# Exploring a minibinder against an ATP-cone domain

A loop methionine stands out in this site on an ATP-cone domain-containing protein: both helices of the starting 93-residue minibinder rest against it.

Target sequence: MEQTKYVVKRRNHAHLYDERKVYGSAYAACYVVMLNHRACEKIANKVTKNITTLVHKKKTISSTEIFHHVIRELKKHNKNAAFMYETHRDIA

Starting binder: DLEGLSPEERKKAEVKRLKDESALATDEFRPLMEWFRRRKEKIKEALATGDSPKSKEELEKAFNPVKSVTKDITKSFVKKQKDIEKELKEALK

A model of the two together, with the target as the first chain:
Amino acid sequence: MEQTKYVVKRRNHAHLYDERKVYGSAYAACYVVMLNHRACEKIANKVTKNITTLVHKKKTISSTEIFHHVIRELKKHNKNAAFMYETHRDIA
Amino acid sequence: DLEGLSPEERKKAEVKRLKDESALATDEFRPLMEWFRRRKEKIKEALATGDSPKSKEELEKAFNPVKSVTKDITKSFVKKQKDIEKELKEALK
Repeated sequence: MEQTKYVVKRRNHAHLYDERKVYGSAYAACYVVMLNHRACEKIANKVTKNITTLVHKKKTISSTEIFHHVIRELKKHNKNAAFMYETHRDIA
Repeated sequence: DLEGLSPEERKKAEVKRLKDESALATDEFRPLMEWFRRRKEKIKEALATGDSPKSKEELEKAFNPVKSVTKDITKSFVKKQKDIEKELKEALK
């Protein structure tokens, strides 16, 4: 409703911030490390809320900056999920 | 949804869901552990050859936690299966 449009930069492209992408990535990282679905939902919701709040404080933010903040937020909940999230990008 | 099902039909559906969840977790755990074995070998190879877009420090950072991470994931898998087993016993009462 009163949300500012936010631009995520990746190389030479600018995209609107999509919190569902953060939620999906955080959920997947938790799921991969064998957390049950309730824990995956709880952590993904908390991570998404905190990242979205951070993005709302900025007019633009790089995808690399979001990536590092997601790692930091995931570590608060499960260090192995944070590791899998970080490593997924390294391998792909 | 379970709406419109008898209590016995709801119980059978819950039992099936739990059994399916346990089987799925088991089927995903094996390839996950194999993925870690392959990742460890790829990092070892990159460190030995120096043929990588990643620096030595980045490779070591990715390599060093693999043992502890796989140990923790195995513990989480066991806990997940134990939790499902408890729910199955409750559903079958």

That methionine is target Met34. Each trial mutates the running best binder, initially the starting design. All structures and binding outcomes here are computational estimates, and none has been measured.

## Trial 1

Binder Phe29 and Ser76 both touch target Met34, while binder Lys61 has no steady partner. What does Phe29Tyr + Lys61Arg + Ser76Val do?

Prediction: The combination ranks worse, and no reliable pose emerges. Crowding around the methionine is plausible, but no single mutation can be blamed.

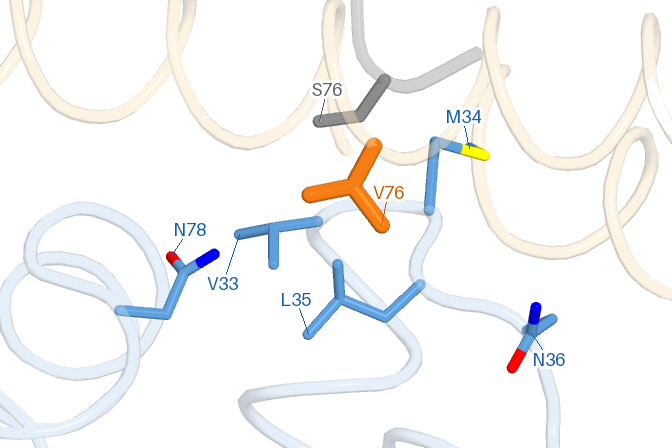
Ser76Val is overlaid on the earlier pose, old side chain gray and new orange, with target Val33, Met34 and Leu35 in blue. The close-ups each come from a single predicted structure, whose polar contacts are dashed; the text follows the consensus of the predictions, so the two can differ.

## Trial 2

How does Ser76Phe fare, placing an aromatic ring where serine meets target Met34?

Prediction: It is computed to be unfavorable. The binder's placement becomes uncertain, perhaps because this spot on helix 2 lacks room for a ring.

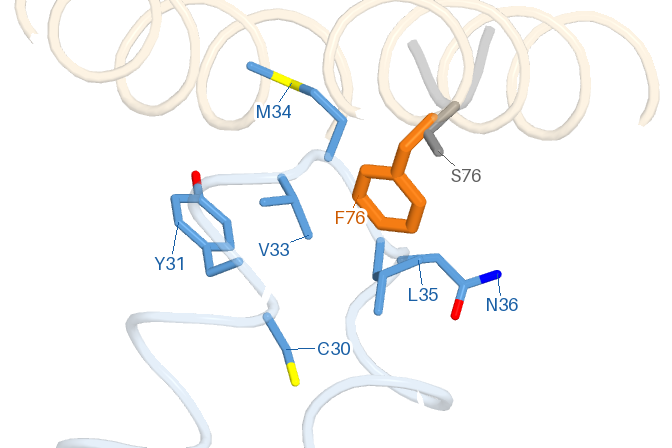
Ser76Phe is overlaid on the earlier pose near target Tyr31, Val33 and Met34.

## Trial 3

On binder helix 1, Glu28 lies against target Tyr31 and hydrogen-bonds to it. What follows from Glu28Tyr?

Prediction: The mutation is about neutral and is not kept. Tyrosine contacts target Tyr31 and Val32, while binder Leu24 reaches target Tyr31 and binder Lys80 reaches target Met34. The added packing may just offset the lost hydrogen bond.

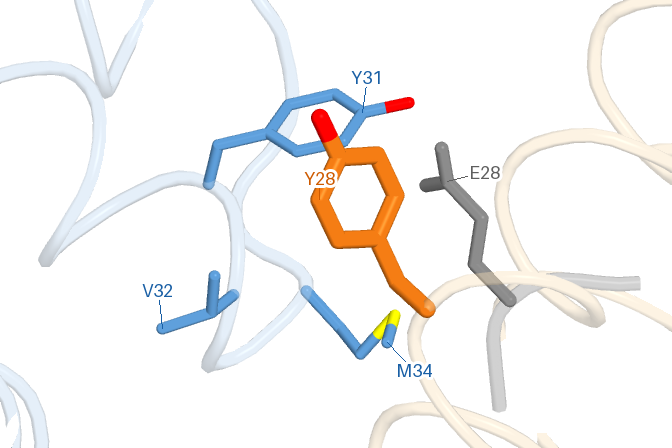
Glu28Tyr appears with target Tyr31, Val32 and Met34.

## Trial 4

Lys80, on binder helix 2, only grazes target Tyr31, Met34, Leu35 and Asn36. What is the effect of Lys80His?

Prediction: Histidine is expected to reduce affinity, and it yields no dependable pose. Lysine's reach or charge may matter more than its light contacts suggest.

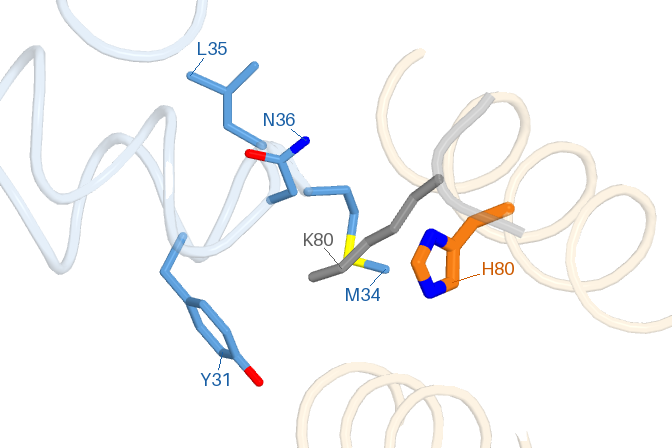
Lys80His is shown beside target Tyr31, Met34, Leu35 and Asn36.

## Trial 5

What happens when Glu28Arg reverses the charge of the side chain hydrogen-bonded to target Tyr31?

Prediction: The variant ranks worse and cannot be placed with confidence. A long, positively charged side chain may suit this largely nonpolar patch poorly.

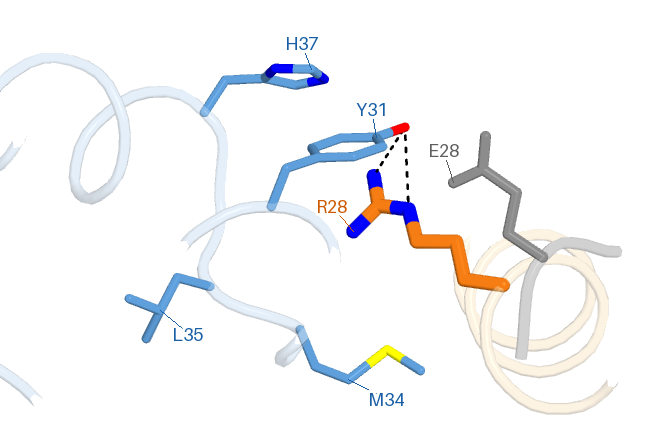
Glu28Arg is drawn with target Tyr31, Met34, Leu35 and His37.

## Trial 6

Binder Lys80 skims the target loop around Met34 and Leu35. How does a hydrophobic replacement, Lys80Ile, compare?

Prediction: It is predicted to be deleterious, leaving the pose unresolved. Like histidine, isoleucine lacks lysine's flexible reach and charged tip, which could explain both results.

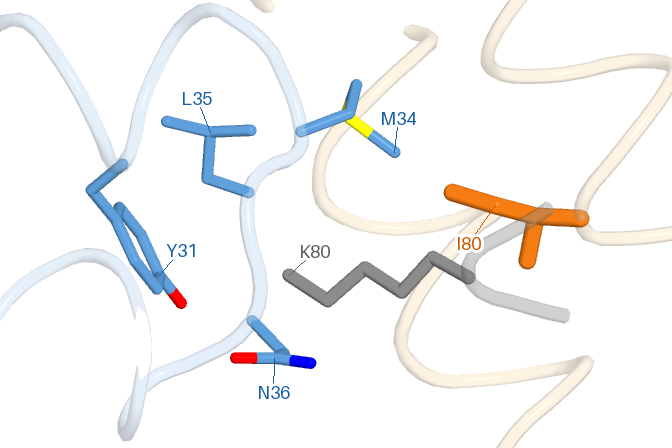
Lys80Ile appears beside target Tyr31, Met34, Leu35 and Asn36.

## Trial 7

Binder Arg39 touches target Thr87, binder Asp72 hydrogen-bonds to target Asn80, and binder Phe77 leans on target Met34. What comes of Arg39Gly + Asp72Glu + Phe77Leu?

Prediction: Together they are computed to be unfavorable, with no trustworthy pose. Glycine may loosen helix 1, glutamate may misalign the hydrogen bond, or leucine may cover the methionine less well.

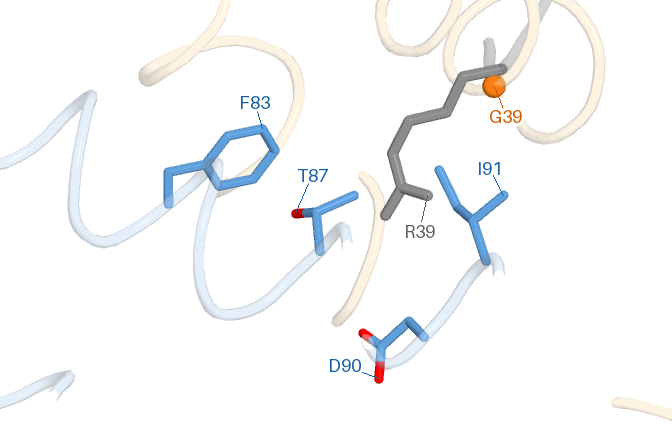
Arg39Gly is superimposed on the earlier pose near target Phe83, Thr87, Asp90 and Ile91.

## Trial 8

Glu28Thr puts a short, branched side chain in place of the glutamate bonded to target Tyr31. Where does it rank?

Prediction: It ranks better and becomes the running best. Threonine loses the hydrogen bond but nestles against target Tyr31, Val32 and Met34. Binder Leu24 and Ile73 gain contacts with target Tyr31 and Met84, respectively. A compact, uncharged side chain probably fits this patch more closely.

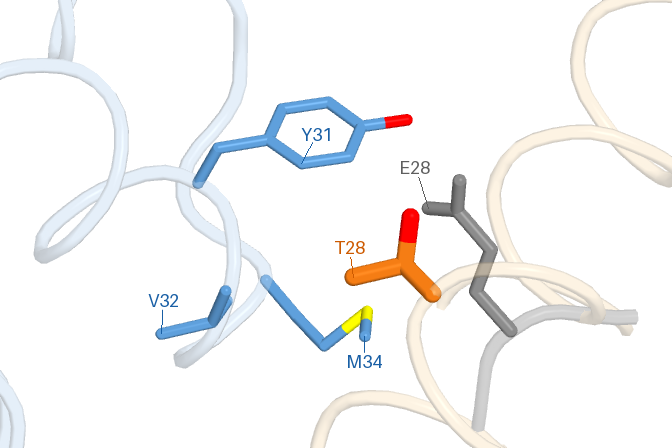
Glu28Thr is shown with target Tyr31, Val32 and Met34.

## Trial 9

Binder Ala25 brushes target Tyr31 and Met34, while binder Asp72 and Phe77 still meet target Asn80 and Met34. What does Ala25Ile + Asp72Glu + Phe77Leu bring?

Prediction: The set ranks far worse, and its placement is unclear. The two mutations shared with trial 7 are suspects, although isoleucine's bulk could also contribute.

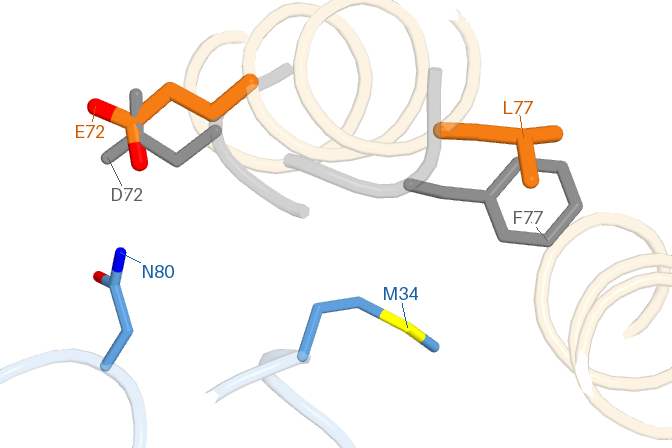
Asp72Glu + Phe77Leu is overlaid on the earlier pose with target Met34 and Asn80.

## Trial 10

Ser76Thr adds one methyl group to the serine touching target Met34. How does the design respond?

Prediction: The change is predicted to be strongly deleterious, and no convincing pose forms. Valine, phenylalanine and threonine are all larger than serine, suggesting that space here is tight.

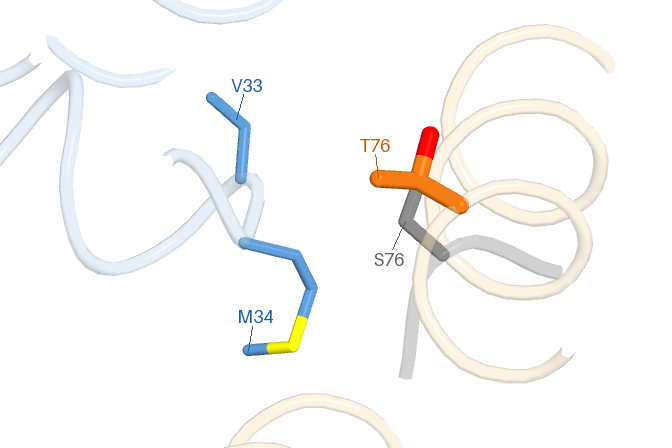
Ser76Thr is drawn beside target Val33 and Met34.

## Trial 11

Binder Thr28 contacts target Tyr31, Val32 and Met34. What if Thr28Gly removes its side chain?

Prediction: Affinity is expected to fall. Glycine scarcely reaches target Met34, and binder Ile73 and Ser76 lose their respective contacts with target Met84 and Met34. Threonine therefore seems to fill useful space, though glycine may also weaken the helix.

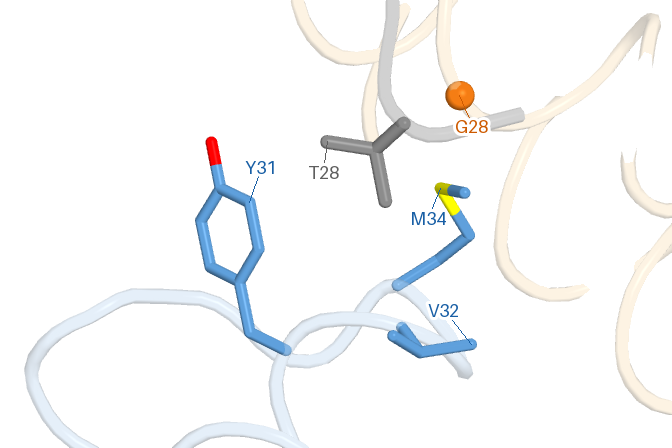
Thr28Gly appears with target Tyr31, Val32 and Met34.

## Trial 12

What results from Lys80Ala, which trims a side chain in faint contact with target Tyr31, Met34 and Leu35?

Prediction: Alanine is computed to be highly unfavorable, without a settled pose. Such light contacts do not explain so large a loss.

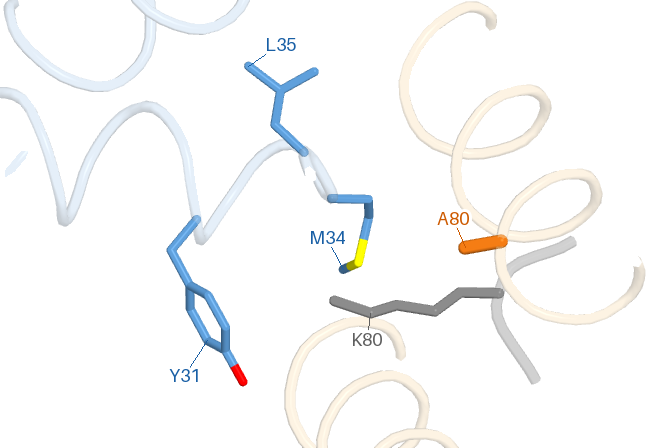
Lys80Ala is shown near target Tyr31, Met34 and Leu35.

## Trial 13

Trp35, on binder helix 1, rests on target Thr87. How does Trp35Arg fare?

Prediction: It ranks far better and is carried forward with Glu28Thr. Arginine lies against target His88 and hydrogen-bonds to it, although binder Ile73 loses target Met84. A flexible hydrogen-bond donor may suit this polar spot better than a bulky ring does.

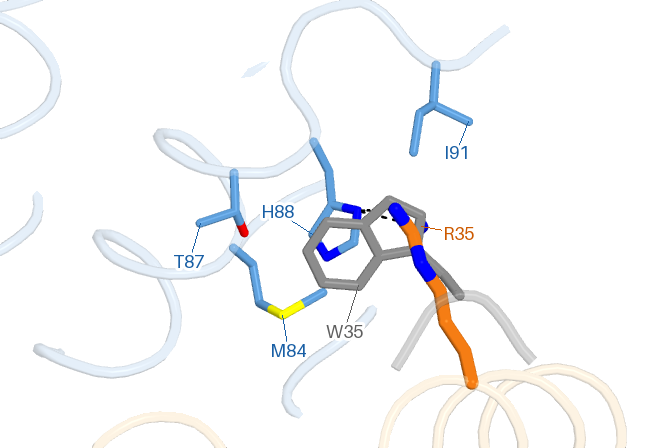
Trp35Arg is drawn with target Met84, Thr87, His88 and Ile91.

## Trial 14

In the running best, Leu32 on helix 1 sits against target Met84. What does the shortening mutation Leu32Val do?

Prediction: The design ranks worse. Valine contacts target Val32 instead. Binder Arg39, Val66 and Val69 pick up target Thr87, Phe83 and Asn80, respectively, while binder Asp72 loses its packing against that asparagine. The gains apparently cannot replace leucine's reach to the methionine.

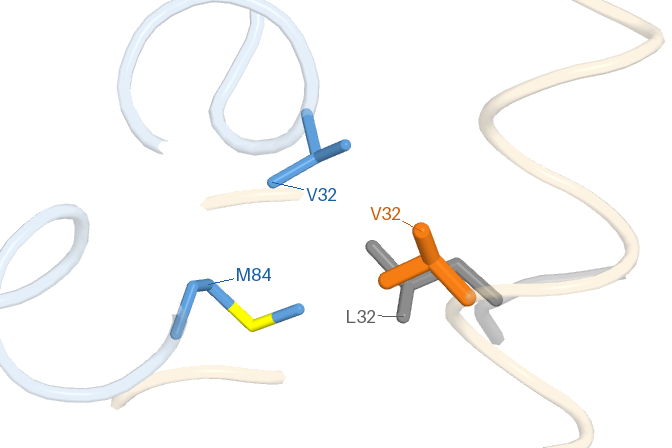
Leu32Val appears with target Val32 and Met84.

## Trial 15

Binder Leu24 touches target Tyr31, and binder Arg35 bonds to target His88. Binder Lys80 now lies along target Met34 and hydrogen-bonds to the backbone of target Leu35. What follows from Leu24Phe + Arg35His + Lys80Arg?

Prediction: The trio is expected to reduce affinity sharply, and its pose is unreliable. Histidine may fall short of arginine's partner, or the two larger residues may crowd the interface; the effects cannot be separated.

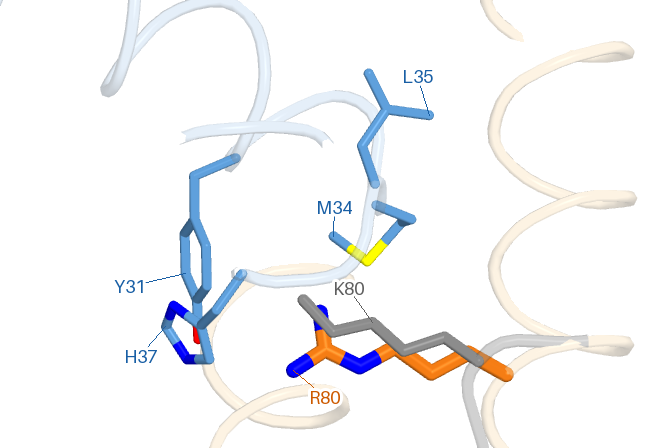
Lys80Arg is shown with target Tyr31, Met34, Leu35 and His37.

## Trial 16

Asp72, on binder helix 2, touches and hydrogen-bonds to target Asn80. What happens when Asp72Asn removes its charge?

Prediction: The mutation is predicted to be deleterious. Both interactions persist, so the contacts do not explain the result. A charged carboxylate may simply be the better hydrogen-bond acceptor.

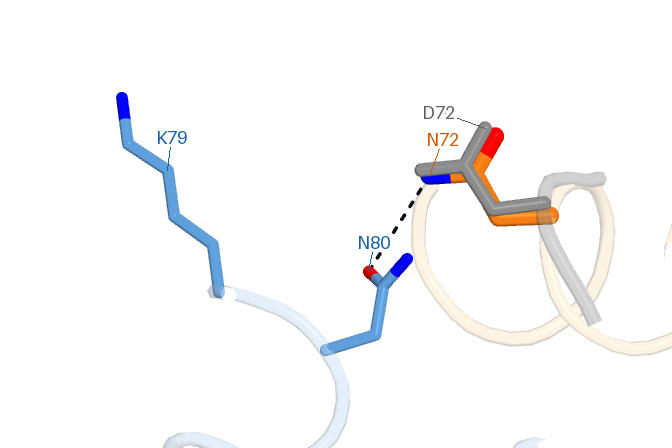
Asp72Asn is drawn beside target Lys79 and Asn80.

## Trial 17

Binder Val69 presses on target Phe83, which binder Arg39 and Val66 only brush. How does Arg39Gln + Val66Trp + Val69Asp compare?

Prediction: It ranks far worse, with no dependable placement. Burying aspartate against an aromatic ring is a plausible cost, but the other two mutations could share the blame.

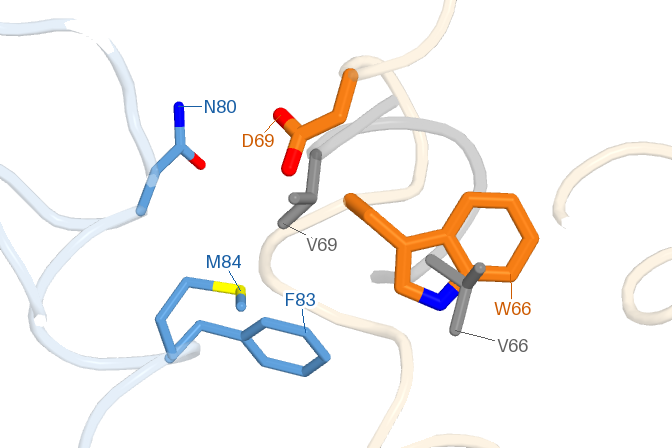
Val66Trp + Val69Asp is overlaid on the earlier pose near target Asn80, Phe83 and Met84.

## Trial 18

Binder Ala25 grazes target Tyr31 and Met34, binder Pro65 meets target Phe83, and binder Phe77 touches target Met34. What is the effect of Ala25Ser + Pro65Thr + Phe77Tyr?

Prediction: The combination is computed to be favorable and becomes the running best. Each new residue keeps its predecessor's contacts. Binder Glu21 now touches and hydrogen-bonds to target Tyr31, and binder Val69 adds target Asn80. The helices may settle differently, perhaps through losing the proline, but no mutation is tested alone.

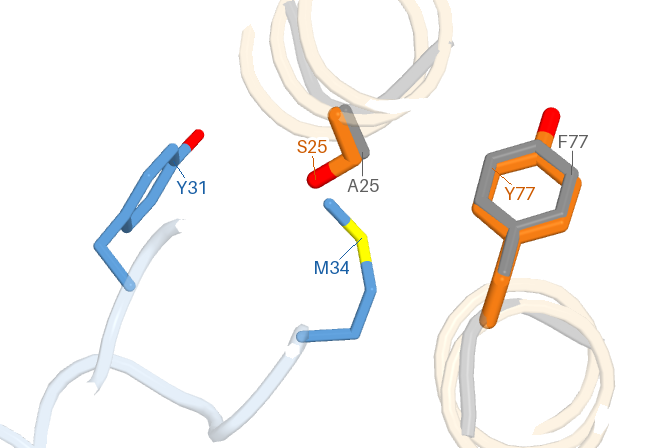
Ala25Ser + Phe77Tyr appears with target Tyr31 and Met34.

## Trial 19

What comes of Tyr77Glu, which exchanges the ring against target Met34 for an acidic side chain?

Prediction: It is predicted to be strongly deleterious. Glutamate still touches the methionine, but binder Glu21 loses its hydrogen bond and packing with target Tyr31. Methionine's sulfur and nonpolar carbons probably pair better with an aromatic ring.

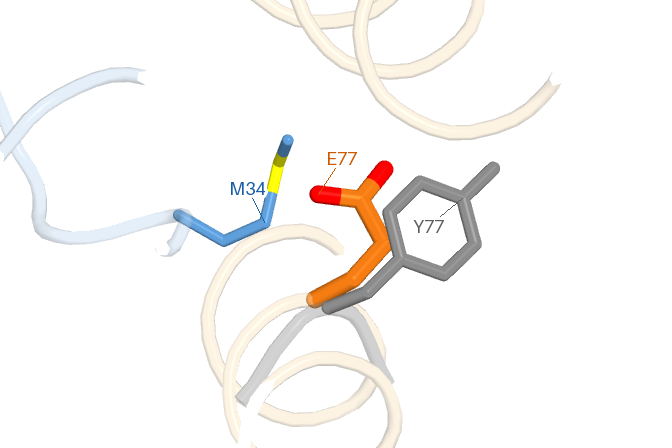
Tyr77Glu is shown beside target Met34.

## Which design ranks best overall?

The design from trial 18 carries Ala25Ser + Glu28Thr + Trp35Arg + Pro65Thr + Phe77Tyr. It ranks far better than the start, and its interface is predicted with confidence.

Final binder: DLEGLSPEERKKAEVKRLKDESALSTDTFRPLMERFRRRKEKIKEALATGDSPKSKEELEKAFNTVKSVTKDITKSYVKKQKDIEKELKEALK

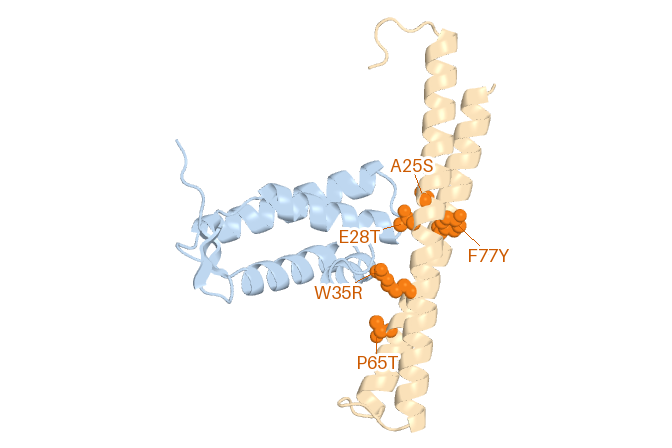
The final complex has the target in pale blue, the binder in pale orange and the mutated side chains as orange spheres.

## What does this target want from a binder?

The predictions favor surrounding target Met34 with aromatic rings at binder positions 29 and 77, a compact threonine at 28 and lysine at 80, with a small serine kept at 76. Nearby, binder Leu24 covers target Tyr31, and binder Glu21 hydrogen-bonds to target Tyr31 and His37.

Elsewhere they favor mostly nonpolar packing: binder Leu32 and Phe36 on target Met84, binder Thr65 and Val69 on target Phe83, and binder Ile73 on target Val33. Aspartate at binder position 72 is the preferred partner for target Asn80. Arginine is strongly favored over tryptophan at binder position 35, although its bond to target His88 is not among the final model's contacts.

On the binder, the predictions argue against enlarging Ser76, replacing Lys80, shortening Leu32, neutralizing Asp72, placing glycine or arginine at 28, and putting glutamate at 77.